Q: What is the target, and how does the starting design sit on it?

A: The target is a Roadblock/LAMTOR2 domain-containing protein from Pseudomonadota, and the binder is a nanobody. All structures and binding effects here come from computation rather than measurement.

Target: MAGRVRSILRNLQASSAHIEACAVVTLDGLLIASVMSDEVNADRFAAMCASLLTLASRAAQEIARGDLRQIILDGSEGQMLLTHAGGCGVLAVAGRPTAQLGKLILDARSTARELAELEG

Starting nanobody: QVQLVETGGGLVQPGGSLKLSCAASGSTSSISGMGWYRQAPGKQRELVATMFTLGIIYSEDSVKGRFTISRDNAKNTVYLQMNSLKPEDTAVYYCNADVAGYRLLDYWGQGTQVTVSS

Here is the predicted structure of the unmutated complex.
């Protein structure tokens, strides 16, 4: 349900000043909803997020790291987290440069659980 | 399943210290974060501090510098050292354990009372 997903993402960004952008995408790379700058190509971003999570999960299995917990992209302009969102697929959360990583993880995981509950 | 047992609560004077412990048992290998929330009477439960894997920590501004979270991985136990306690720290403190990845679950303890009063 894209409308419910979008509401959850808007609440996430509204409740945390450190979050610059967020999106939920299917594991097939289809955008469900996003809160991000119009300058970002959301469909291309969605495809990249899904590919990253899928590839990282396979890599973790290949070298016996167990189940992938999350991906942390540590860029010069801030961090972005990718994590599972239950049946919805993938949650992406991008933090501003000032964001504390622990807060991003906390907010992302709380939101992922909320999204997972939509699948019932 | 994961079971969480909090200990260490009690009555303390303003300026005093307490150390809370939360021991996890059961299917603990899947835990990716453990932390503390608190709930004062008539208020919503609020985060106090949490520690994720890789030693990543977050603490609310109201407790930074006074409360320190730490973990003993061998015992699956997380601690909250509370210093310089104030009456507004009075609450039931709950342990939370977070499971990330494909399965998204969290678990809660039954809580331990902390009372800061003359």
């Amino acid at each position: 349900m894209a409308g419910r997903v979008r509401s959850i993402l808007r609440n996430l960004q509204a409740s945390s000043a450190h979050i610059e952008a967020c999106a939920v995408v299917t594991l097939d790379g289809l955008l469900i909803a996003s809160v991000m700058s119009d300058e970002v190509n959301a469909d291309r971003f969605a495809a990249m997020c899904a590919s990253l999570l899928t590839l990282a999960s396979r890599a973790a299995q290949e070298i016996a790291r167990g189940d992938l917990r999350q991906i942390i992209l540590d860029g010069s302009e801030g961090q972005m987290l990718l994590t599972h969102a239950g049946g919805c697929g993938v949650l992406a959360v991008a933090g501003r440069p000032t964001a504390q990583l622990g807060k991003l993880i906390l907010d992302a995981r709380s939101t992922a659980r909320e999204l997972a509950e939509l699948e019932g | 399943q994961v079971q969480l047992v909090e200990t260490g609560g009690g009555l303390v004077q303003p300026g005093g210290s307490l150390k809370l412990s939360c021991a996890a048992s059961g299917s603990t290998s899947s835990i990716s974060g453990m932390g503390w929330y608190r709930q004062a009477p008539g208020k919503q439960r609020e985060l106090v501090a949490t520690m994720f894997t890789l030693g990543i920590i977050y603490s609310e501004d109201s407790v930074k510098g006074r409360f320190t979270i730490s973990r003993d991985n061998a015992k699956n136990t997380v601690y909250l050292q509370m210093n310089s306690l104030k009456p507004e720290d009075t609450a039931v403190y709950y342990c939370n354990a977070d499971v990330a990845g494909y399965r998204l679950l969290d678990y809660w303890g039954q809580g331990t009372q902390v009372t800061v009063s003359s």

Numbering is sequential along each chain, not by an antibody scheme. The binder's framework residue Leu47 and CDR2 residues Phe52, Ile56 and Tyr58 cover target residues 100 to 106, mostly the start of a helix. Further along that helix, CDR3 meets the target's Arg109 and Arg113, while CDR1 reaches a target loop at Arg69.

Q: Would a mutant with Ser32 to Val, Thr53 to Gly and Asp98 to Gly be preferred over this parent?

A: No, the parent is predicted to bind far better, and the mutant has no reliable pose. In the parent, Ser32 hydrogen-bonds to the target's Arg109, Asp98 forms salt bridges with Arg109 and Arg113, and Thr53 grazes Arg69. Valine and glycine lack those polar groups, which may explain the loss.

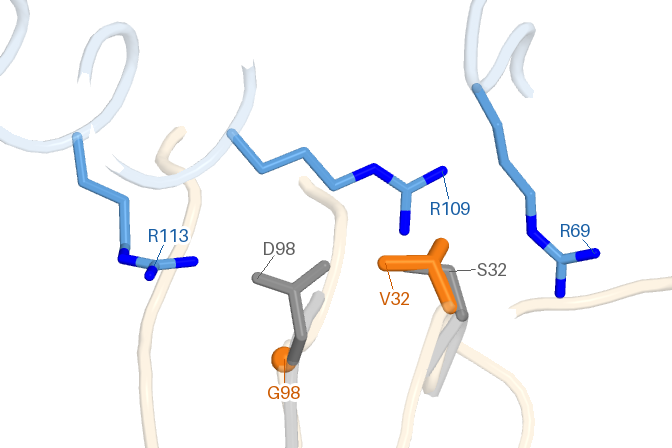
Ser32 to Val and Asp98 to Gly on the parent's pose near Arg69, Arg109 and Arg113, with old side chains gray, new ones orange and target residues blue. These views use one predicted model apiece and draw its polar contacts as dashes; the description keeps to bonds found in a majority of the models.

Q: How do Thr53 to Ser, Ile57 to Val and Gly101 to Lys affect the favourability of binding?

A: It drops sharply in the prediction, with no dependable placement. All three original residues only skim the target, so lost contacts explain little. Gly101 in CDR3 lies near the target's Leu68, Arg69 and His84, where a long, positive lysine might be crowded or repelled.

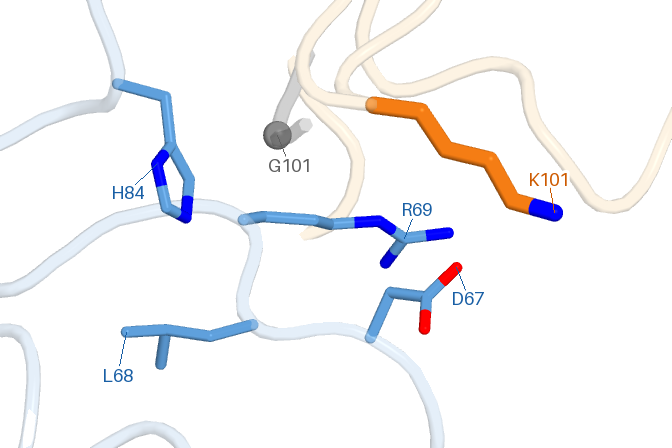
Gly101 to Lys on the parent's pose, beside the target's Asp67, Leu68, Arg69 and His84.

Q: Do Ser32 to Tyr, Asp98 to Ile and Leu105 to Ile weaken or strengthen the grip?

A: They weaken the predicted grip. Tyr32 trades serine's hydrogen bond to the target's Arg109 for one to Gln70, and the backbone at binder positions 99 and 105 now bonds to Arg109. Ile98 rests against that arginine but cannot form salt bridges. The new contacts apparently fail to make up for the lost charge pairing.

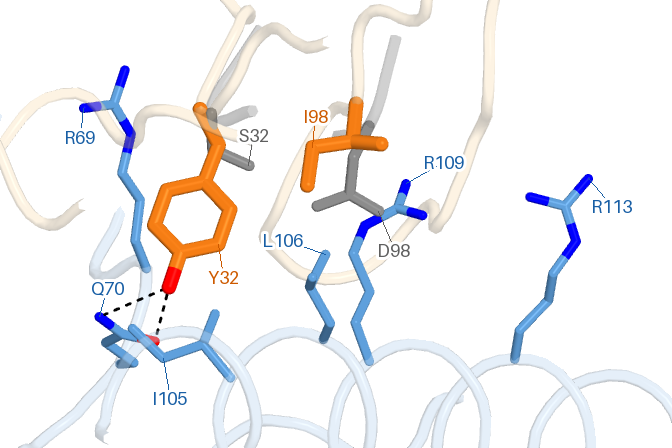
Ser32 to Tyr and Asp98 to Ile, with the target's Arg69, Gln70, Arg109 and Arg113.

Q: Do Tyr58 to Phe, Tyr102 to Thr and Leu104 to Ile undermine what the parent does well?

A: No, they build on it in the prediction, and this mutant becomes the parent. Phe58 keeps tyrosine's packing against the target's Gln100, Gly102 and Lys103. In CDR3, Tyr102 only brushed the target's His84, whereas the smaller Thr102 packs there and hydrogen-bonds to Asp67 through both backbone and side chain. Ile104 keeps leucine's contacts with the target's Ala85, Ala112 and Arg113 and adds His84 and Ala116. The closer CDR3 fit plausibly outweighs losing the binder's Ser32 bond to Arg109, though no mutation is tested alone.

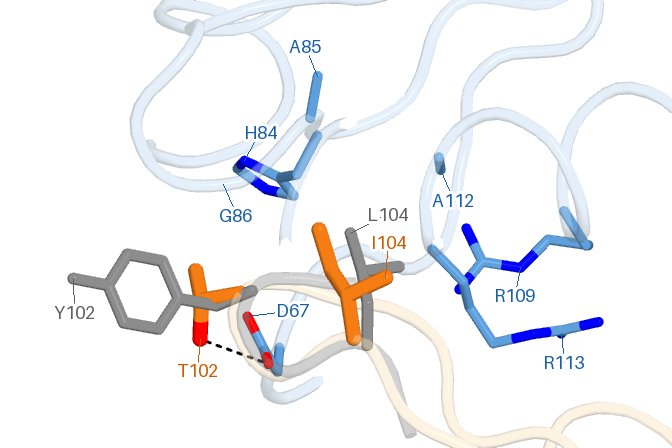
Leu104 to Ile and Tyr102 to Thr, with the target's Asp67, His84, Ala85, Ala112 and Arg113.

Q: Would Phe52 to Trp, Gly101 to Asp and Thr102 to Ile be preferred over the new parent?

A: No, the parent is expected to bind far better, and the mutant's position is uncertain. Isoleucine lacks the hydroxyl that Thr102 offers the target's Asp67, and Asp101 could bring a like charge near that acid. Tryptophan may also be too large where Phe52 meets the target's Ile105 and Leu106.

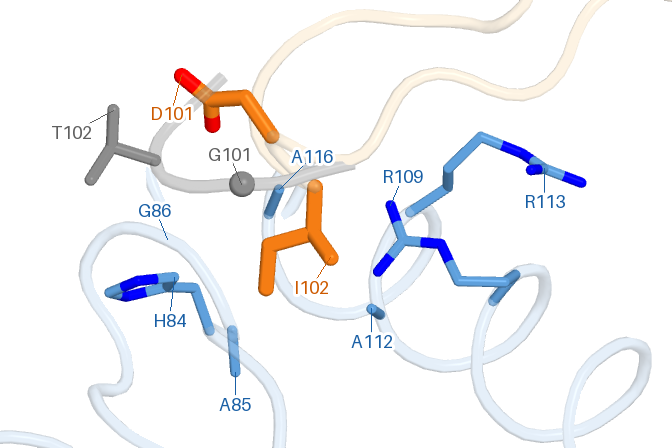
Thr102 to Ile and Gly101 to Asp on the parent's pose, near the target's His84, Ala85 and Arg109.

Q: What happens to the favourability of binding with Ile56 to Phe and Phe58 to Asp?

A: The computed favourability plunges, and no trustworthy pose emerges. Ile56 nestles against the target's Leu101 and Ile105, where a rigid ring may not fit. Aspartate at binder position 58 might seem suited to the target's Lys103, but it gives up the broad face covering the start of the helix.

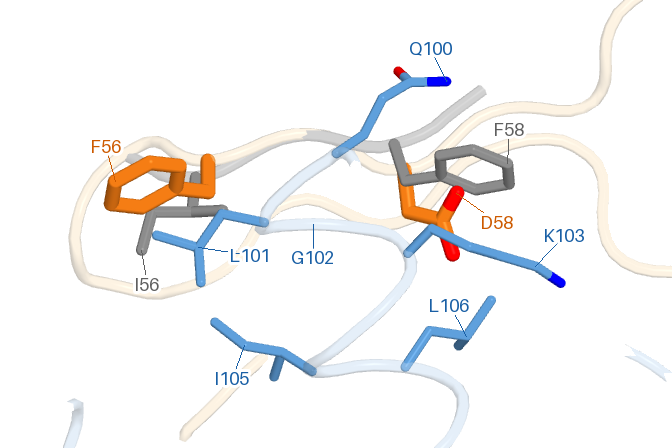
Phe58 to Asp and Ile56 to Phe on the parent's pose, by the target's Gln100, Leu101, Lys103 and Ile105.

Q: Is the grip weaker or stronger with Phe58 to His, Asp98 to Ser and Gly101 to Tyr?

A: Much weaker, by prediction, with the binding arrangement unresolved. Serine cannot balance the target's Arg109 and Arg113 as Asp98 does. Histidine offers a smaller, more polar ring than Phe58, and tyrosine adds bulk beside the target's Arg69 loop. Any of these could contribute.

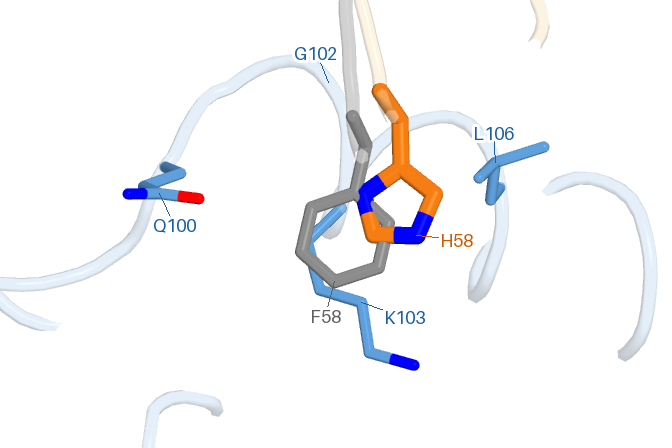
Phe58 to His, with the target's Gln100, Gly102, Lys103 and Leu106.

Q: Do Thr53 to Ala, Phe58 to Val and Asp106 to Leu undercut the parent?

A: Yes, severely in the model, which cannot place the mutant reliably. Thr53 has little contact to lose, but leucine cannot make the salt bridge from the binder's Asp106 to the target's Arg113. Valine probably covers less of the helix than Phe58.

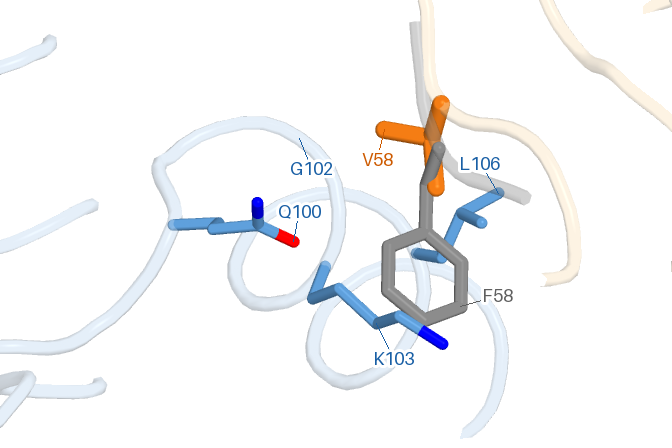
Phe58 to Val, beside the target's Gln100, Gly102, Lys103 and Leu106.

Q: Would Ile104 to Gln with Asp106 to Glu be preferred over the parent?

A: Yes, it is predicted to bind better, and both mutations carry forward. Like isoleucine, Gln104 packs against the target's Ala112, Arg113 and Ala116. It gives up packing on His84 and Ala85, but hydrogen-bonds to Thr83, Arg109 and the His84 backbone, linking strand and helix. Glu106 preserves the salt bridge to the target's Arg113, while the binder's Thr102 loses packing but keeps its bonds to Asp67. Glutamine's amide may satisfy polar groups that isoleucine cannot, though the gain belongs to both mutations together.

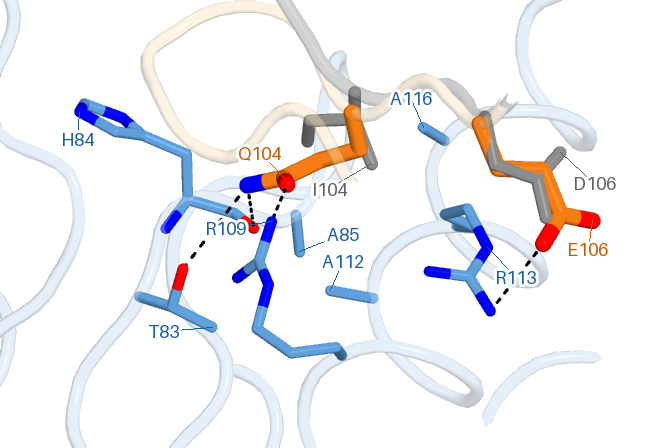
Ile104 to Gln and Asp106 to Glu, with the target's Thr83, His84, Arg109 and Arg113.

Q: How does favourability respond to Thr102 to His and Glu106 to Gln?

A: It is computed to fall steeply, leaving no credible pose. Glutamine has the shape of Glu106 without the charge that pairs with the target's Arg113. Histidine can hydrogen-bond, but perhaps not to the target's Asp67 with threonine's geometry.

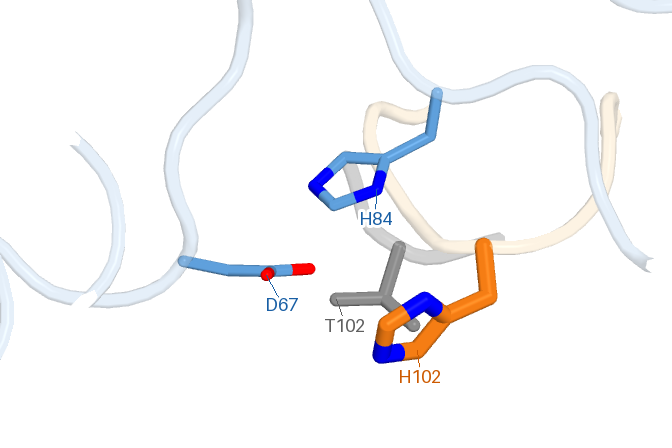
Thr102 to His on the parent's pose, beside the target's Asp67 and His84.

Q: Do Phe52 to Val and Asp98 to Trp loosen or tighten the grip?

A: They greatly loosen the modelled grip, and the pose is in doubt. Valine may not reach the target's Ile105 and Leu106 as Phe52 does. Tryptophan can stack against arginine, but cannot reproduce Asp98's salt bridges to the target's Arg109 and Arg113.

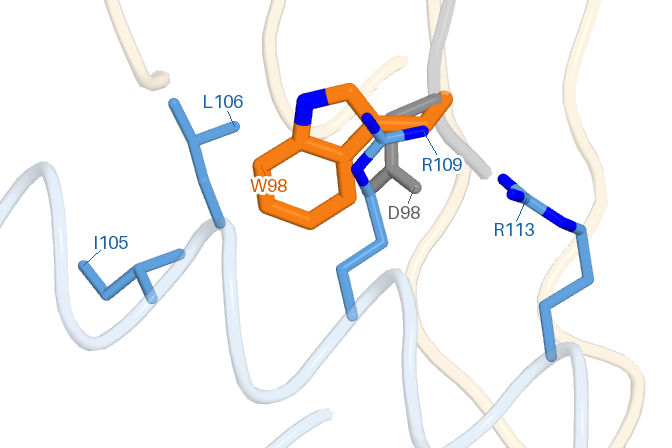
Asp98 to Trp, with the target's Ile105, Leu106, Arg109 and Arg113.

Q: Do Ile56 to Thr, Phe58 to Arg and Asp98 to His erode the parent's strengths?

A: Yes, heavily, according to a prediction that finds no firm placement. Threonine brings a hydroxyl to Ile56's hydrophobic contact with the target's Leu101 and Ile105. Arg58 would put positive charge near the target's Lys103, and His98 removes an acid facing the arginines, so electrostatics probably suffer too.

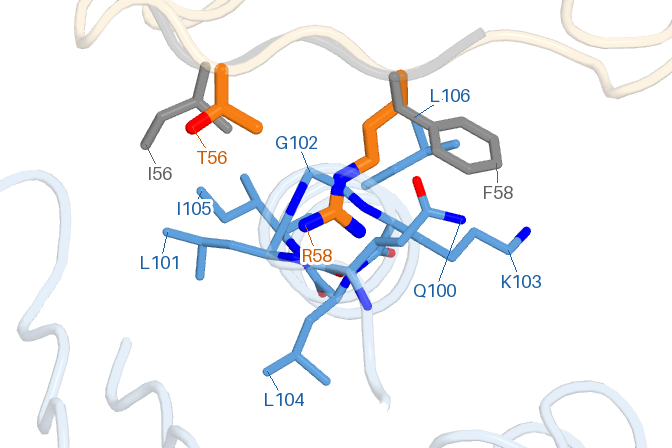
Phe58 to Arg and Ile56 to Thr on the parent's pose, near the target's Leu101, Lys103 and Ile105.

Q: Would Ile31 to Leu with Ile56 to Leu be favoured over the parent?

A: No, the parent is predicted to bind far better. Leu31 keeps the backbone hydrogen bond to the target's Arg69. Leu56 still touches the target's Leu101 but exchanges Ile105 for Gly102. The binder's Asp98 loses its packing against Arg109, while its Thr50, Phe52 and Thr53 gain contacts. Isoleucine's branching may matter, but these shifts hardly explain so large a drop.

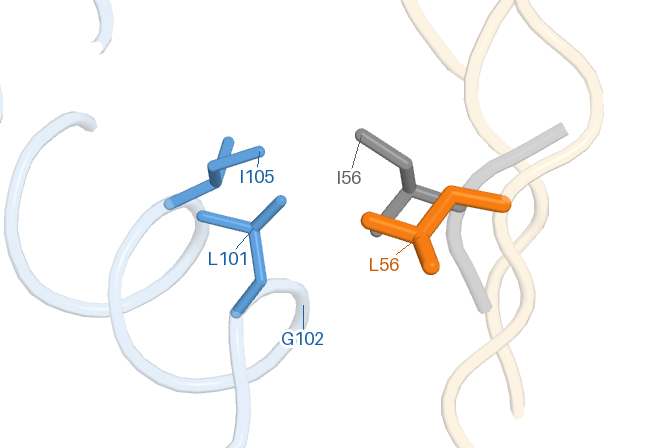
Ile56 to Leu, with the target's Leu101, Gly102 and Ile105.

Q: How do Asp98 to Tyr, Thr102 to Tyr and Leu105 to Tyr affect favourability?

A: It is expected to go far down, with no settled pose. Tyr98 cannot form salt bridges with the target's arginines, and Tyr102 restores a residue that made no bond to Asp67 in the starting design. The binder's Leu105 only grazes the target's Arg113, so its part is unclear.

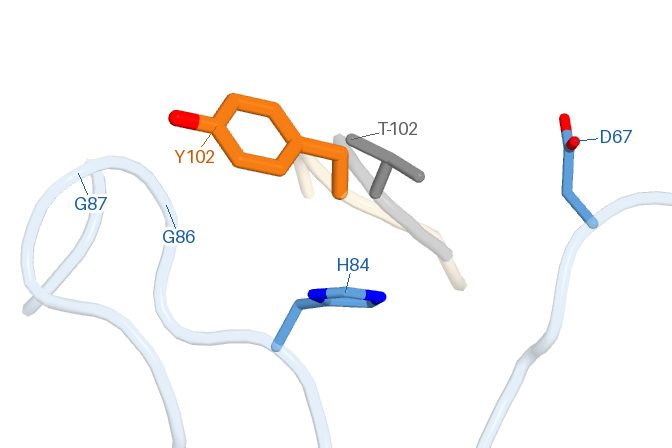
Thr102 to Tyr, beside the target's Asp67, His84, Gly86 and Gly87.

Q: Do Thr50 to Ile and Phe52 to Ser weaken or strengthen the hold?

A: They weaken the predicted hold drastically, and the orientation is unclear. Thr50 just skims the target's Leu106, so isoleucine could add packing there. That seemingly cannot compensate when small, polar serine replaces the Phe52 ring over the target's Ile105 and Leu106.

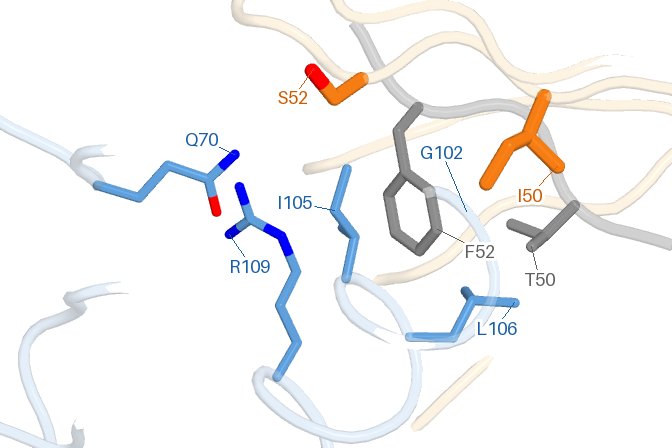
Phe52 to Ser and Thr50 to Ile, near the target's Ile105, Leu106 and Arg109.

Q: Do Phe58 to Asn and Gln104 to Tyr undermine the parent?

A: Yes, the computed loss is large, and no convincing pose appears. Asparagine lacks Phe58's broad packing face. A stiff tyrosine is unlikely to reproduce Gln104's hydrogen bonds to the target's Thr83, His84 and Arg109, and may crowd a space that accepts leucine and isoleucine.

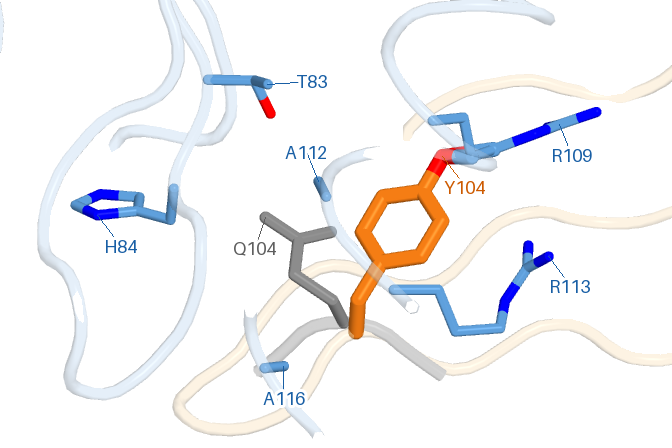
Gln104 to Tyr, among the target's Thr83, His84, Arg109, Ala112 and Arg113.

Q: Would Thr53 to Arg with Ala100 to Leu be preferred over the parent?

A: No, the parent is modelled to bind far better, and the mutant lacks a dependable fit. Ala100 in CDR3 tucks against the target's Arg69 and Arg109, where leucine may be too bulky. Arg53 could also repel the target's Arg69, which threonine only brushes.

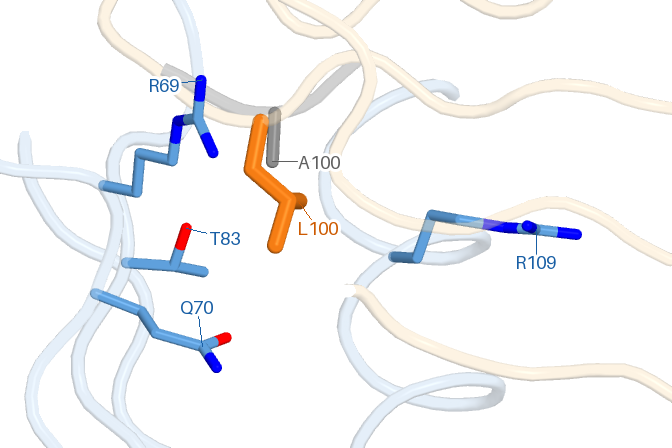
Ala100 to Leu, with the target's Arg69, Gln70, Thr83 and Arg109.

Q: Which design comes out best overall?

A: The one carrying Tyr58 to Phe, Tyr102 to Thr, Leu104 to Gln and Asp106 to Glu. It is predicted to bind better than the start, with moderate confidence in its interface.

Final nanobody: QVQLVETGGGLVQPGGSLKLSCAASGSTSSISGMGWYRQAPGKQRELVATMFTLGIIFSEDSVKGRFTISRDNAKNTVYLQMNSLKPEDTAVYYCNADVAGTRQLEYWGQGTQVTVSS

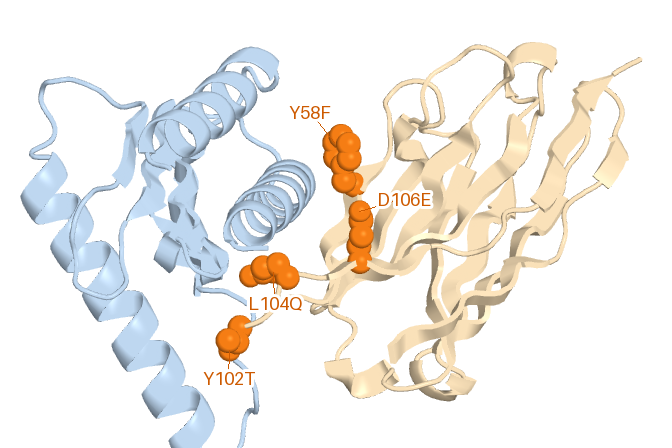
The whole final complex, with the target pale blue, the binder pale orange and side chains that differ from the start as orange spheres.

Q: What does this target want from a binder?

A: The predictions favour hydrophobic cover for target residues 100 to 106, supplied by the binder's Leu47, Phe52, Ile56 and a six-membered aromatic ring at 58. They favour acids at binder positions 98 and 106, facing the target's Arg109 and Arg113. Threonine at binder position 102 suits the target's Asp67, and glutamine at 104 links its strand and helix, while the binder's Ile31 backbone and Ser32 hold Arg69.

Mutations always come in groups, so these preferences are inferences. The predictions argue against removing either acid, reshaping the hydrophobic CDR2 side chains, enlarging the binder's Ala100 or Gly101, or bringing positive charge toward this arginine-rich surface.